The target was a bacterial transcriptional regulator of the GntR family.

Target sequence: MPFYRQIVDQIAALVRTGQLRAGDQLPSYRDLAGQVLVSLITVRRAYAELQSAGLVVRKQGRGTFVADTVTTASRAALRKQGKAALRAALDQARGLGLSAQELAPIVRALLTELENEQ

Starting nanobody, numbered sequentially along the chain: QVQLVESGGGLVQAGGSLRLSCTASGRTSREFLSAWFRQAPGKERDRVSAIPWVGDSPWYHDSVKGRFTISRDNAKNTVYLQMNSLKPEDTAVYYCAALVHQRGSGLKFKRYWGQGTQVTVSS

Modelled complex:
Amino acid sequence: MPFYRQIVDQIAALVRTGQLRAGDQLPSYRDLAGQVLVSLITVRRAYAELQSAGLVVRKQGRGTFVADTVTTASRAALRKQGKAALRAALDQARGLGLSAQELAPIVRALLTELENEQ
Amino acid sequence: QVQLVESGGGLVQAGGSLRLSCTASGRTSREFLSAWFRQAPGKERDRVSAIPWVGDSPWYHDSVKGRFTISRDNAKNTVYLQMNSLKPEDTAVYYCAALVHQRGSGLKFKRYWGQGTQVTVSS
Repeated sequence: MPFYRQIVDQIAALVRTGQLRAGDQLPSYRDLAGQVLVSLITVRRAYAELQSAGLVVRKQGRGTFVADTVTTASRAALRKQGKAALRAALDQARGLGLSAQELAPIVRALLTELENEQ
Repeated sequence: QVQLVESGGGLVQAGGSLRLSCTASGRTSREFLSAWFRQAPGKERDRVSAIPWVGDSPWYHDSVKGRFTISRDNAKNTVYLQMNSLKPEDTAVYYCAALVHQRGSGLKFKRYWGQGTQVTVSS
């Protein structure tokens, strides 16, 4: 697939998974082009496709932002899927003999590790 | 901080194969894209392949489509480039790159580069 499509699909996925939230700002064309090492034309095309899909809006003089129309239903489905995935992992750990009391601090430590990766 | 270390380069005859590895030190769960670049003597650094964090739609430069395969092992924080049917034109230093989404409001990235690994394809 063309590289601009890969950029579109990746940003769209971040929006749909909630890693980018409504009102969050995207980088300027120049900043993203420099970070991804592509032409300004490539970034403009990617942003235009995201806007046409209703995922971002351009606010004159302020830049490009995640659109406020991202659906609550998509968030609920992702939350349900995430809960199911965590339950399956916890069930596997219980099968190894770990109690809920033993798992609680392990889960807390893992969440802290994820936050500290930034 | 993320550090990238490439391995797997070397000397190989035309038609042969090599597998490059790029291992990231540290947690990279916020990675946006991983990519392989190459730079031949006297030429600019070119993007060879890229793999997104989400989905399974890798990108390939036309000159390597059908011969090279990019893949990822998230458990090992490693990205691979399987290079088959190698040609002398593939001779270059190959660089791993990662674009990592930074914590905070909005979409911000930091780009990391490896030090490069030499691939030489003899006739």

Every structure and outcome described here was computed, and none rests on a binding measurement.

The first variant, G106S in CDR3, left the modelled interaction about as strong as before. The glycine had only grazed target L20, D24 and Q25, whereas the serine rested against Q25. Nearby, binder H101 picked up contact with target L14 and a hydrogen bond to Q19. These additions brought no clear benefit, and the starting design remained the incumbent.

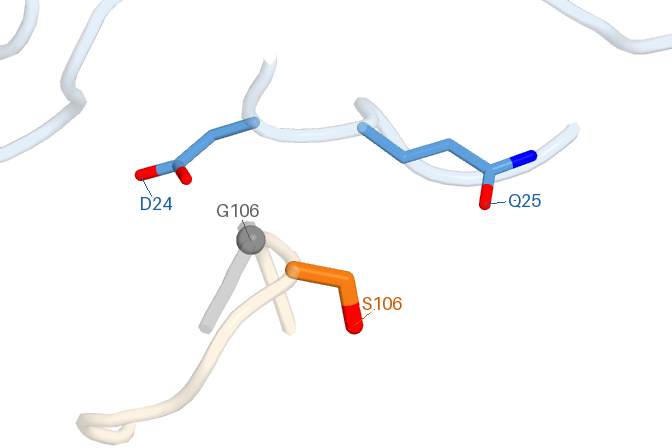
G106S beside target D24 and Q25, with the old side chain in gray, the new one in orange and target residues in blue. Each close-up shows one of several predicted models, with close polar atoms joined by dashes; the text counts only contacts that most of the models share.

With V54N/R111Y, the modelled interaction became much stronger. In CDR2, V54 had packed against target A13 and made a backbone hydrogen bond to Q10, while the asparagine merely brushed Q10. In CDR3, R111 had hydrogen-bonded to the backbone of target G34 and Q35 and leaned on L37. The tyrosine bonded to the V36 backbone instead and packed against both V36 and L37. Binder F109 also gained target P27 and V36, and H101 gained L14, although L107 lost I11.

An aromatic ring with a polar tip plausibly suited this spot, where greasy side chains lie beside accessible backbone. The changes came together, however, so the tyrosine could not be given sole credit. Both were carried forward in the new incumbent.

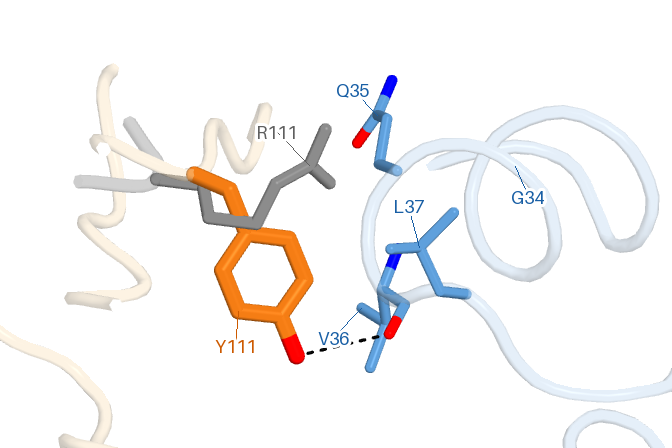
R111Y with target G34, Q35, V36 and L37.

L107K/Y111F made the modelled interface deteriorate sharply, and no reliable binding pose emerged. In the incumbent, CDR3 residue L107 lay against target L20, L26 and P27, its main chain hydrogen-bonded to that of Q25. Lysine would bring a charge into that nonpolar patch, while phenylalanine at 111 would lack the hydroxyl available for bonding to the target's V36 backbone. Either could have been responsible.

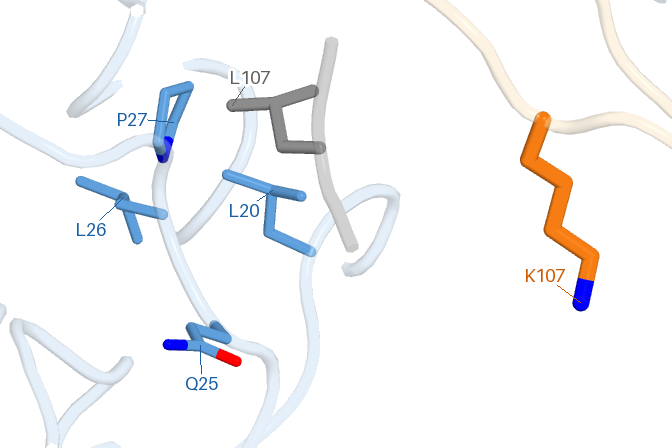
L107K laid onto the incumbent's pose, with target L20, Q25, L26 and P27.

The single change L99R also left the modelled interaction far weaker, without a dependable pose. L99, in CDR3, had packed against target V36. Arginine is longer and its charged end needs water or polar partners, so it was probably a poor match for this close hydrophobic contact.

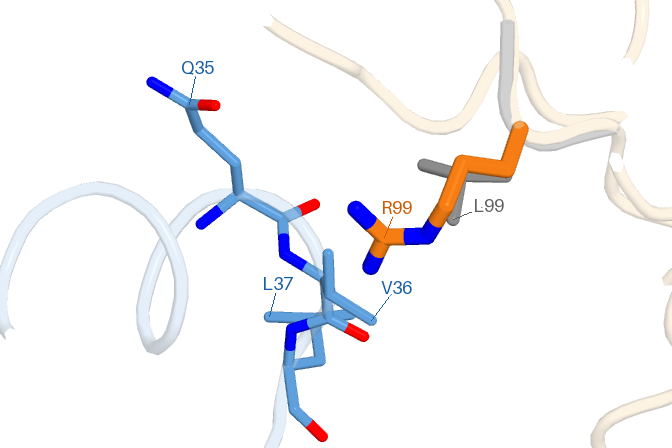
L99R placed on the incumbent's pose, near target Q35, V36 and L37.

Next came S57V/Y111V, and the modelled interface deteriorated badly. S57, in CDR2, had touched target M1 and made a backbone hydrogen bond to Q6. Valine could in principle keep a backbone bond, but its branching might disturb the local conformation. At 111, it would have neither tyrosine's reach across target V36 and L37 nor its hydroxyl. With no trustworthy pose, these explanations remained conjecture.

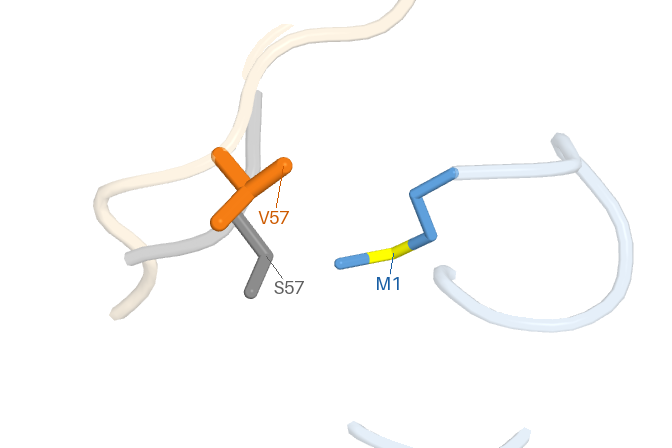
S57V next to target M1.

S57G/L99E weakened the modelled interaction greatly and likewise gave no convincing pose. Glycine removed the side chain beside target M1 and may have loosened CDR2, while glutamate put a negative charge where leucine had met target V36. Together with L99R, this suggested that position 99 disfavored charge of either sign, though the glycine could have contributed here.

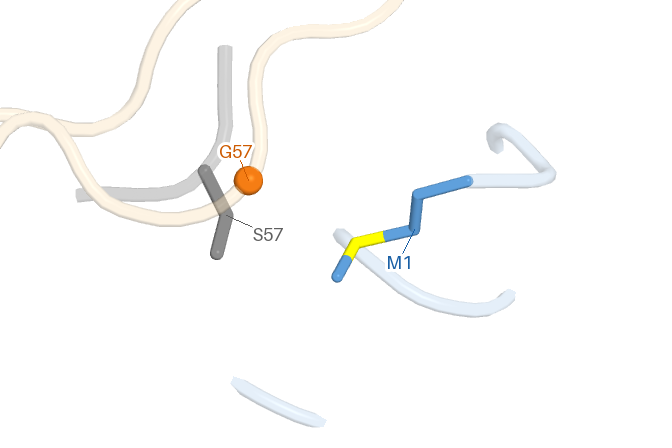
S57G and the neighboring target residue M1.

For P52Q/H101Y, the modelled interaction was essentially unchanged. P52, in CDR2, had packed against the helical target residues Q6 and Q10, and the glutamine kept only Q10. In CDR3, tyrosine preserved the histidine's contact with target L14 and added a hydrogen bond to Q19. A small loss may have offset a small gain, or both changes may have been neutral. Neither was retained.

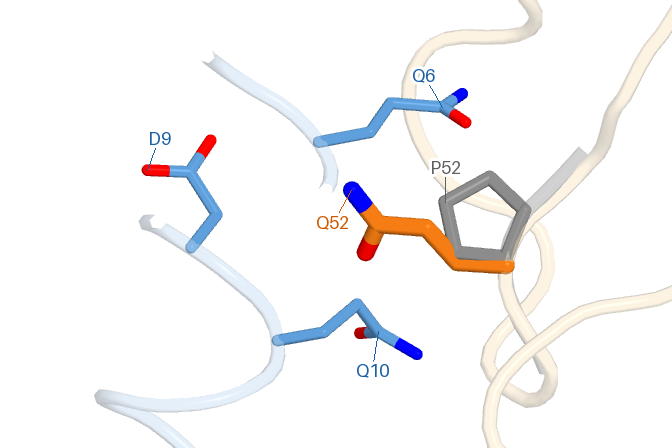
P52Q alongside target Q6, D9 and Q10.

On its own, L107I made the modelled interface improve. Isoleucine kept the leucine's contacts with target L20 and L26 and the main-chain hydrogen bond to Q25. It gave up P27 but now packed against D24 and Q25, and binder R103 came to rest on target R21. Moving the branch closer to the backbone preserved size and hydrophobicity, and probably fitted this target loop better. Branching there also favors an extended main chain, which may have helped the pairing with Q25. This variant became the incumbent, now carrying V54N/R111Y/L107I.

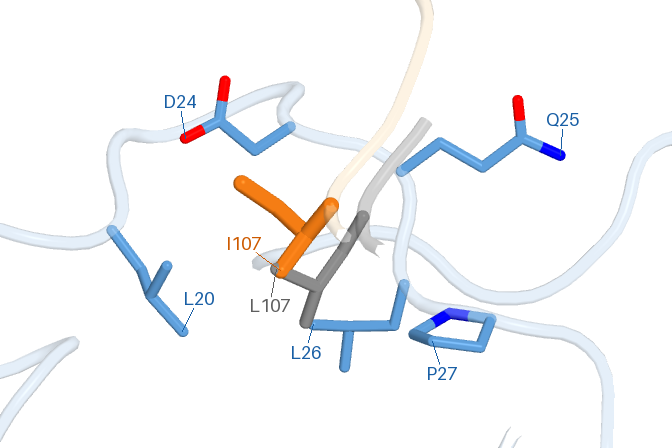
L107I among target L20, D24, Q25, L26 and P27.

I107V/Y111H produced a much weaker modelled interaction. Valine held on to target L20 and Q25, including the main-chain bond, and touched P27, but lost D24 and L26. Histidine still packed against target V36 and L37, but no longer against Q35, and its hydrogen bond went to the backbone of Q35 rather than V36. Both replacements were smaller, so poorer filling of the surface was a reasonable explanation, although their effects could not be separated.

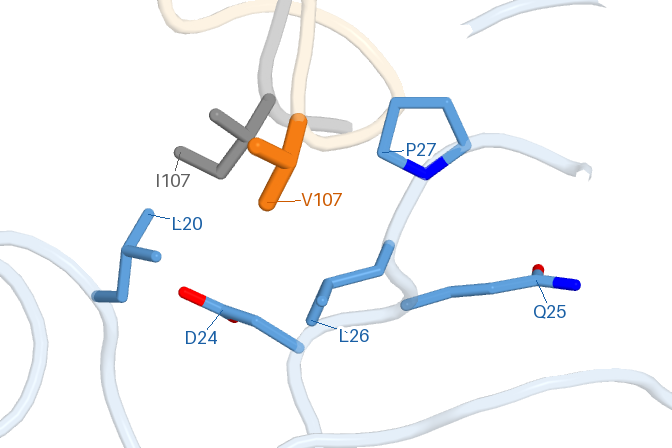
I107V with target L20, D24, Q25, L26 and P27.

W59F, in CDR2, made little difference to the modelled interface. Tryptophan had packed against target F3 and hydrogen-bonded to the M1 backbone. Phenylalanine lost that bond but kept F3 and added P2, while binder A50 gained contact with target F3 and S57 with M1. Either aromatic ring seemed adequate for covering the target's N-terminus, and the incumbent kept its tryptophan.

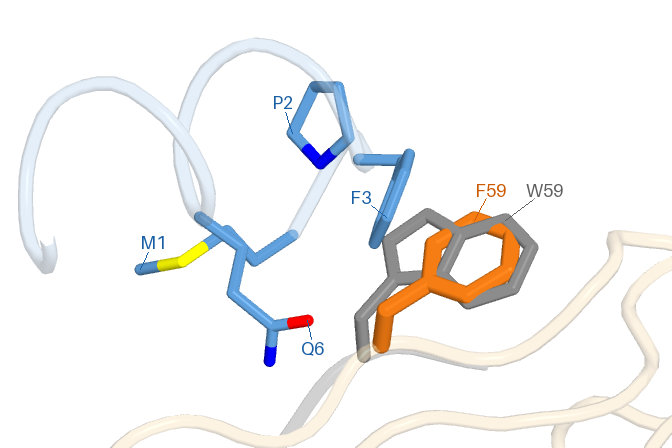
W59F beside target M1, P2, F3 and Q6.

After F109K in CDR3, the modelled interface deteriorated markedly. The phenylalanine had packed against target P27 and L32, and lysine lost both, keeping only the backbone hydrogen bond to Q35. The pose shifted as well. In the binder's framework, F37 left target L37, and R47 lost F3 and traded its bond to the V36 backbone for one to Q35. New contacts from binder F32 to target I7 and Q10 did not compensate. The ring at 109 therefore appeared to help seat the whole nanobody.

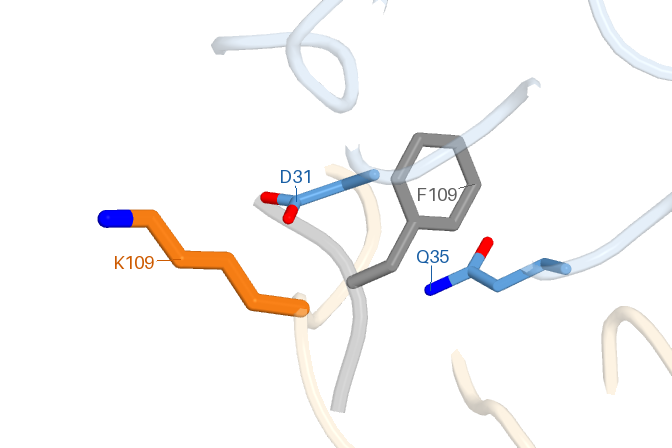
F109K near target D31 and Q35, with the incumbent laid onto the variant's pose.

A50F, in CDR2, weakened the modelled interaction considerably. Alanine had made a backbone hydrogen bond to target Q6, which gave way to packing of the new ring against F3 and Q6. Meanwhile, binder W59 lost its hold on target M1 and F3, and binder F32, in CDR1, lost I11. The ring probably took up too much room, making its own contacts at its neighbors' expense.

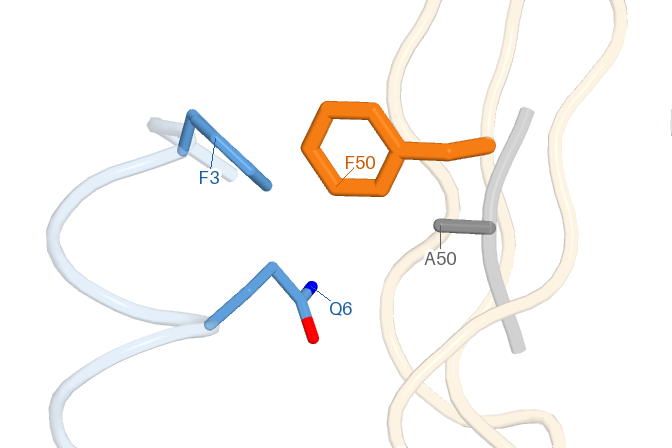
A50F with target F3 and Q6.

The modelled interaction was also far weaker with P52T/F109Y. Threonine kept target Q6 but lost Q10. Tyrosine kept L32 and the backbone bond to Q35 but lost P27, which binder I107 now touched. Binder F32 lost target I11, and the hydrogen bonds from W59 to target M1 and from R103 to target Q19 disappeared. The added hydroxyl may have been awkward in the nonpolar site around 109, but losing the rigid proline could also have mattered.

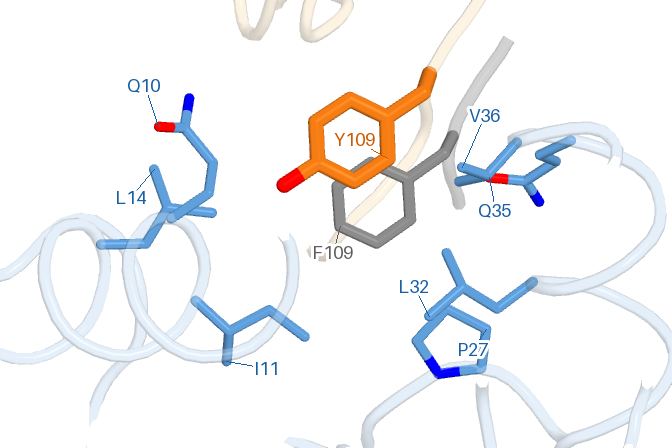
F109Y amid target Q10, I11, L14, P27, L32, Q35 and V36.

H101P made the modelled interaction weaker. Histidine had packed against target L14, which proline scarcely reached. Further along CDR3, R103 lost its packing on target R21 and I107 its packing on Q25. In CDR2, W59 lost its bond to target M1, though S57 gained contact there. Since tyrosine had been tolerated at 101 in a paired change, proline's short reach and backbone restriction were the likely problems.

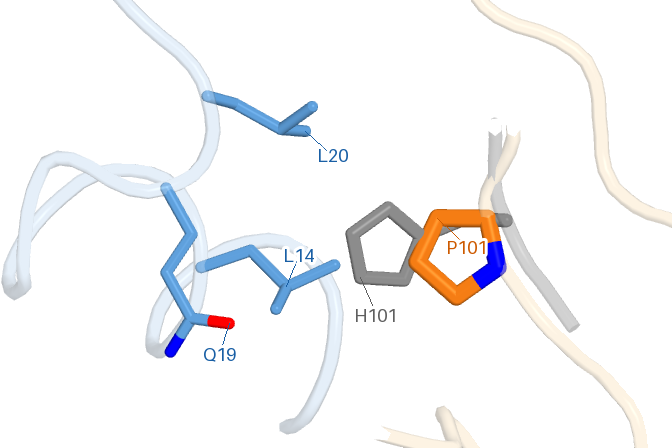
H101P near target L14, Q19 and L20.

With A50E, the modelled interface deteriorated severely and the pose moved. The backbone bond to target Q6 was gone, and in the new arrangement the glutamate lay near the similarly charged target D24. Binder F32 lost target L14, while L33 and R47 both lost F3. The repulsion might have been a consequence of the move rather than its cause. Considered with A50F, the simpler inference was that position 50 had little room for a large side chain.

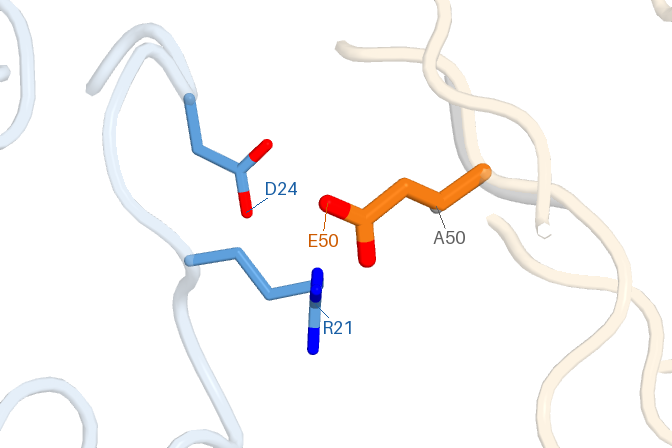
A50E near target R21 and D24, with the incumbent superimposed on the variant's pose.

The best design overall carried V54N/R111Y/L107I, with a confidently predicted interface and a modelled interaction much stronger than at the start.

Final sequence: QVQLVESGGGLVQAGGSLRLSCTASGRTSREFLSAWFRQAPGKERDRVSAIPWNGDSPWYHDSVKGRFTISRDNAKNTVYLQMNSLKPEDTAVYYCAALVHQRGSGIKFKYYWGQGTQVTVSS

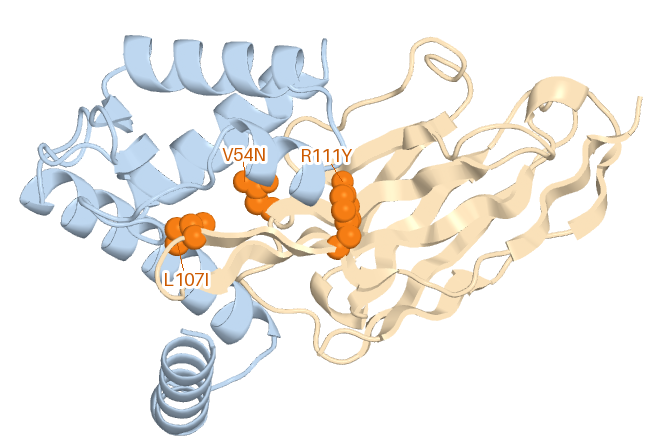
The final complex, with the target in pale blue, the binder in pale orange and side chains that differ from the start as orange spheres.

For this target, the predictions favored a CDR3 with well-fitted hydrophobic side chains and hydrogen bonds to the target's backbone. That meant isoleucine at 107 against target L20 and D24 to L26, phenylalanine at 109 against P27 and L32, and leucine at 99 against V36. Tyrosine at 111, spanning target Q35 to L37, was also favored, though it was never tested alone. Histidine or tyrosine at 101 could cover target L14.

Around the target's N-terminus and the helix that follows, the models favored a small residue at binder position 50 and an aromatic one at 59. Binder F32 against target Q10, I11 and L14, framework F37, R47 and W113 around L37, and the CDR1 contacts with E117 supported the final interface but were never varied. The predictions argued against charge at 99 or 109, bulk at 50 and proline at 101. Less certainly, because the evidence came from paired changes, they also discouraged lysine or valine at 107, smaller residues at 111 and replacing S57.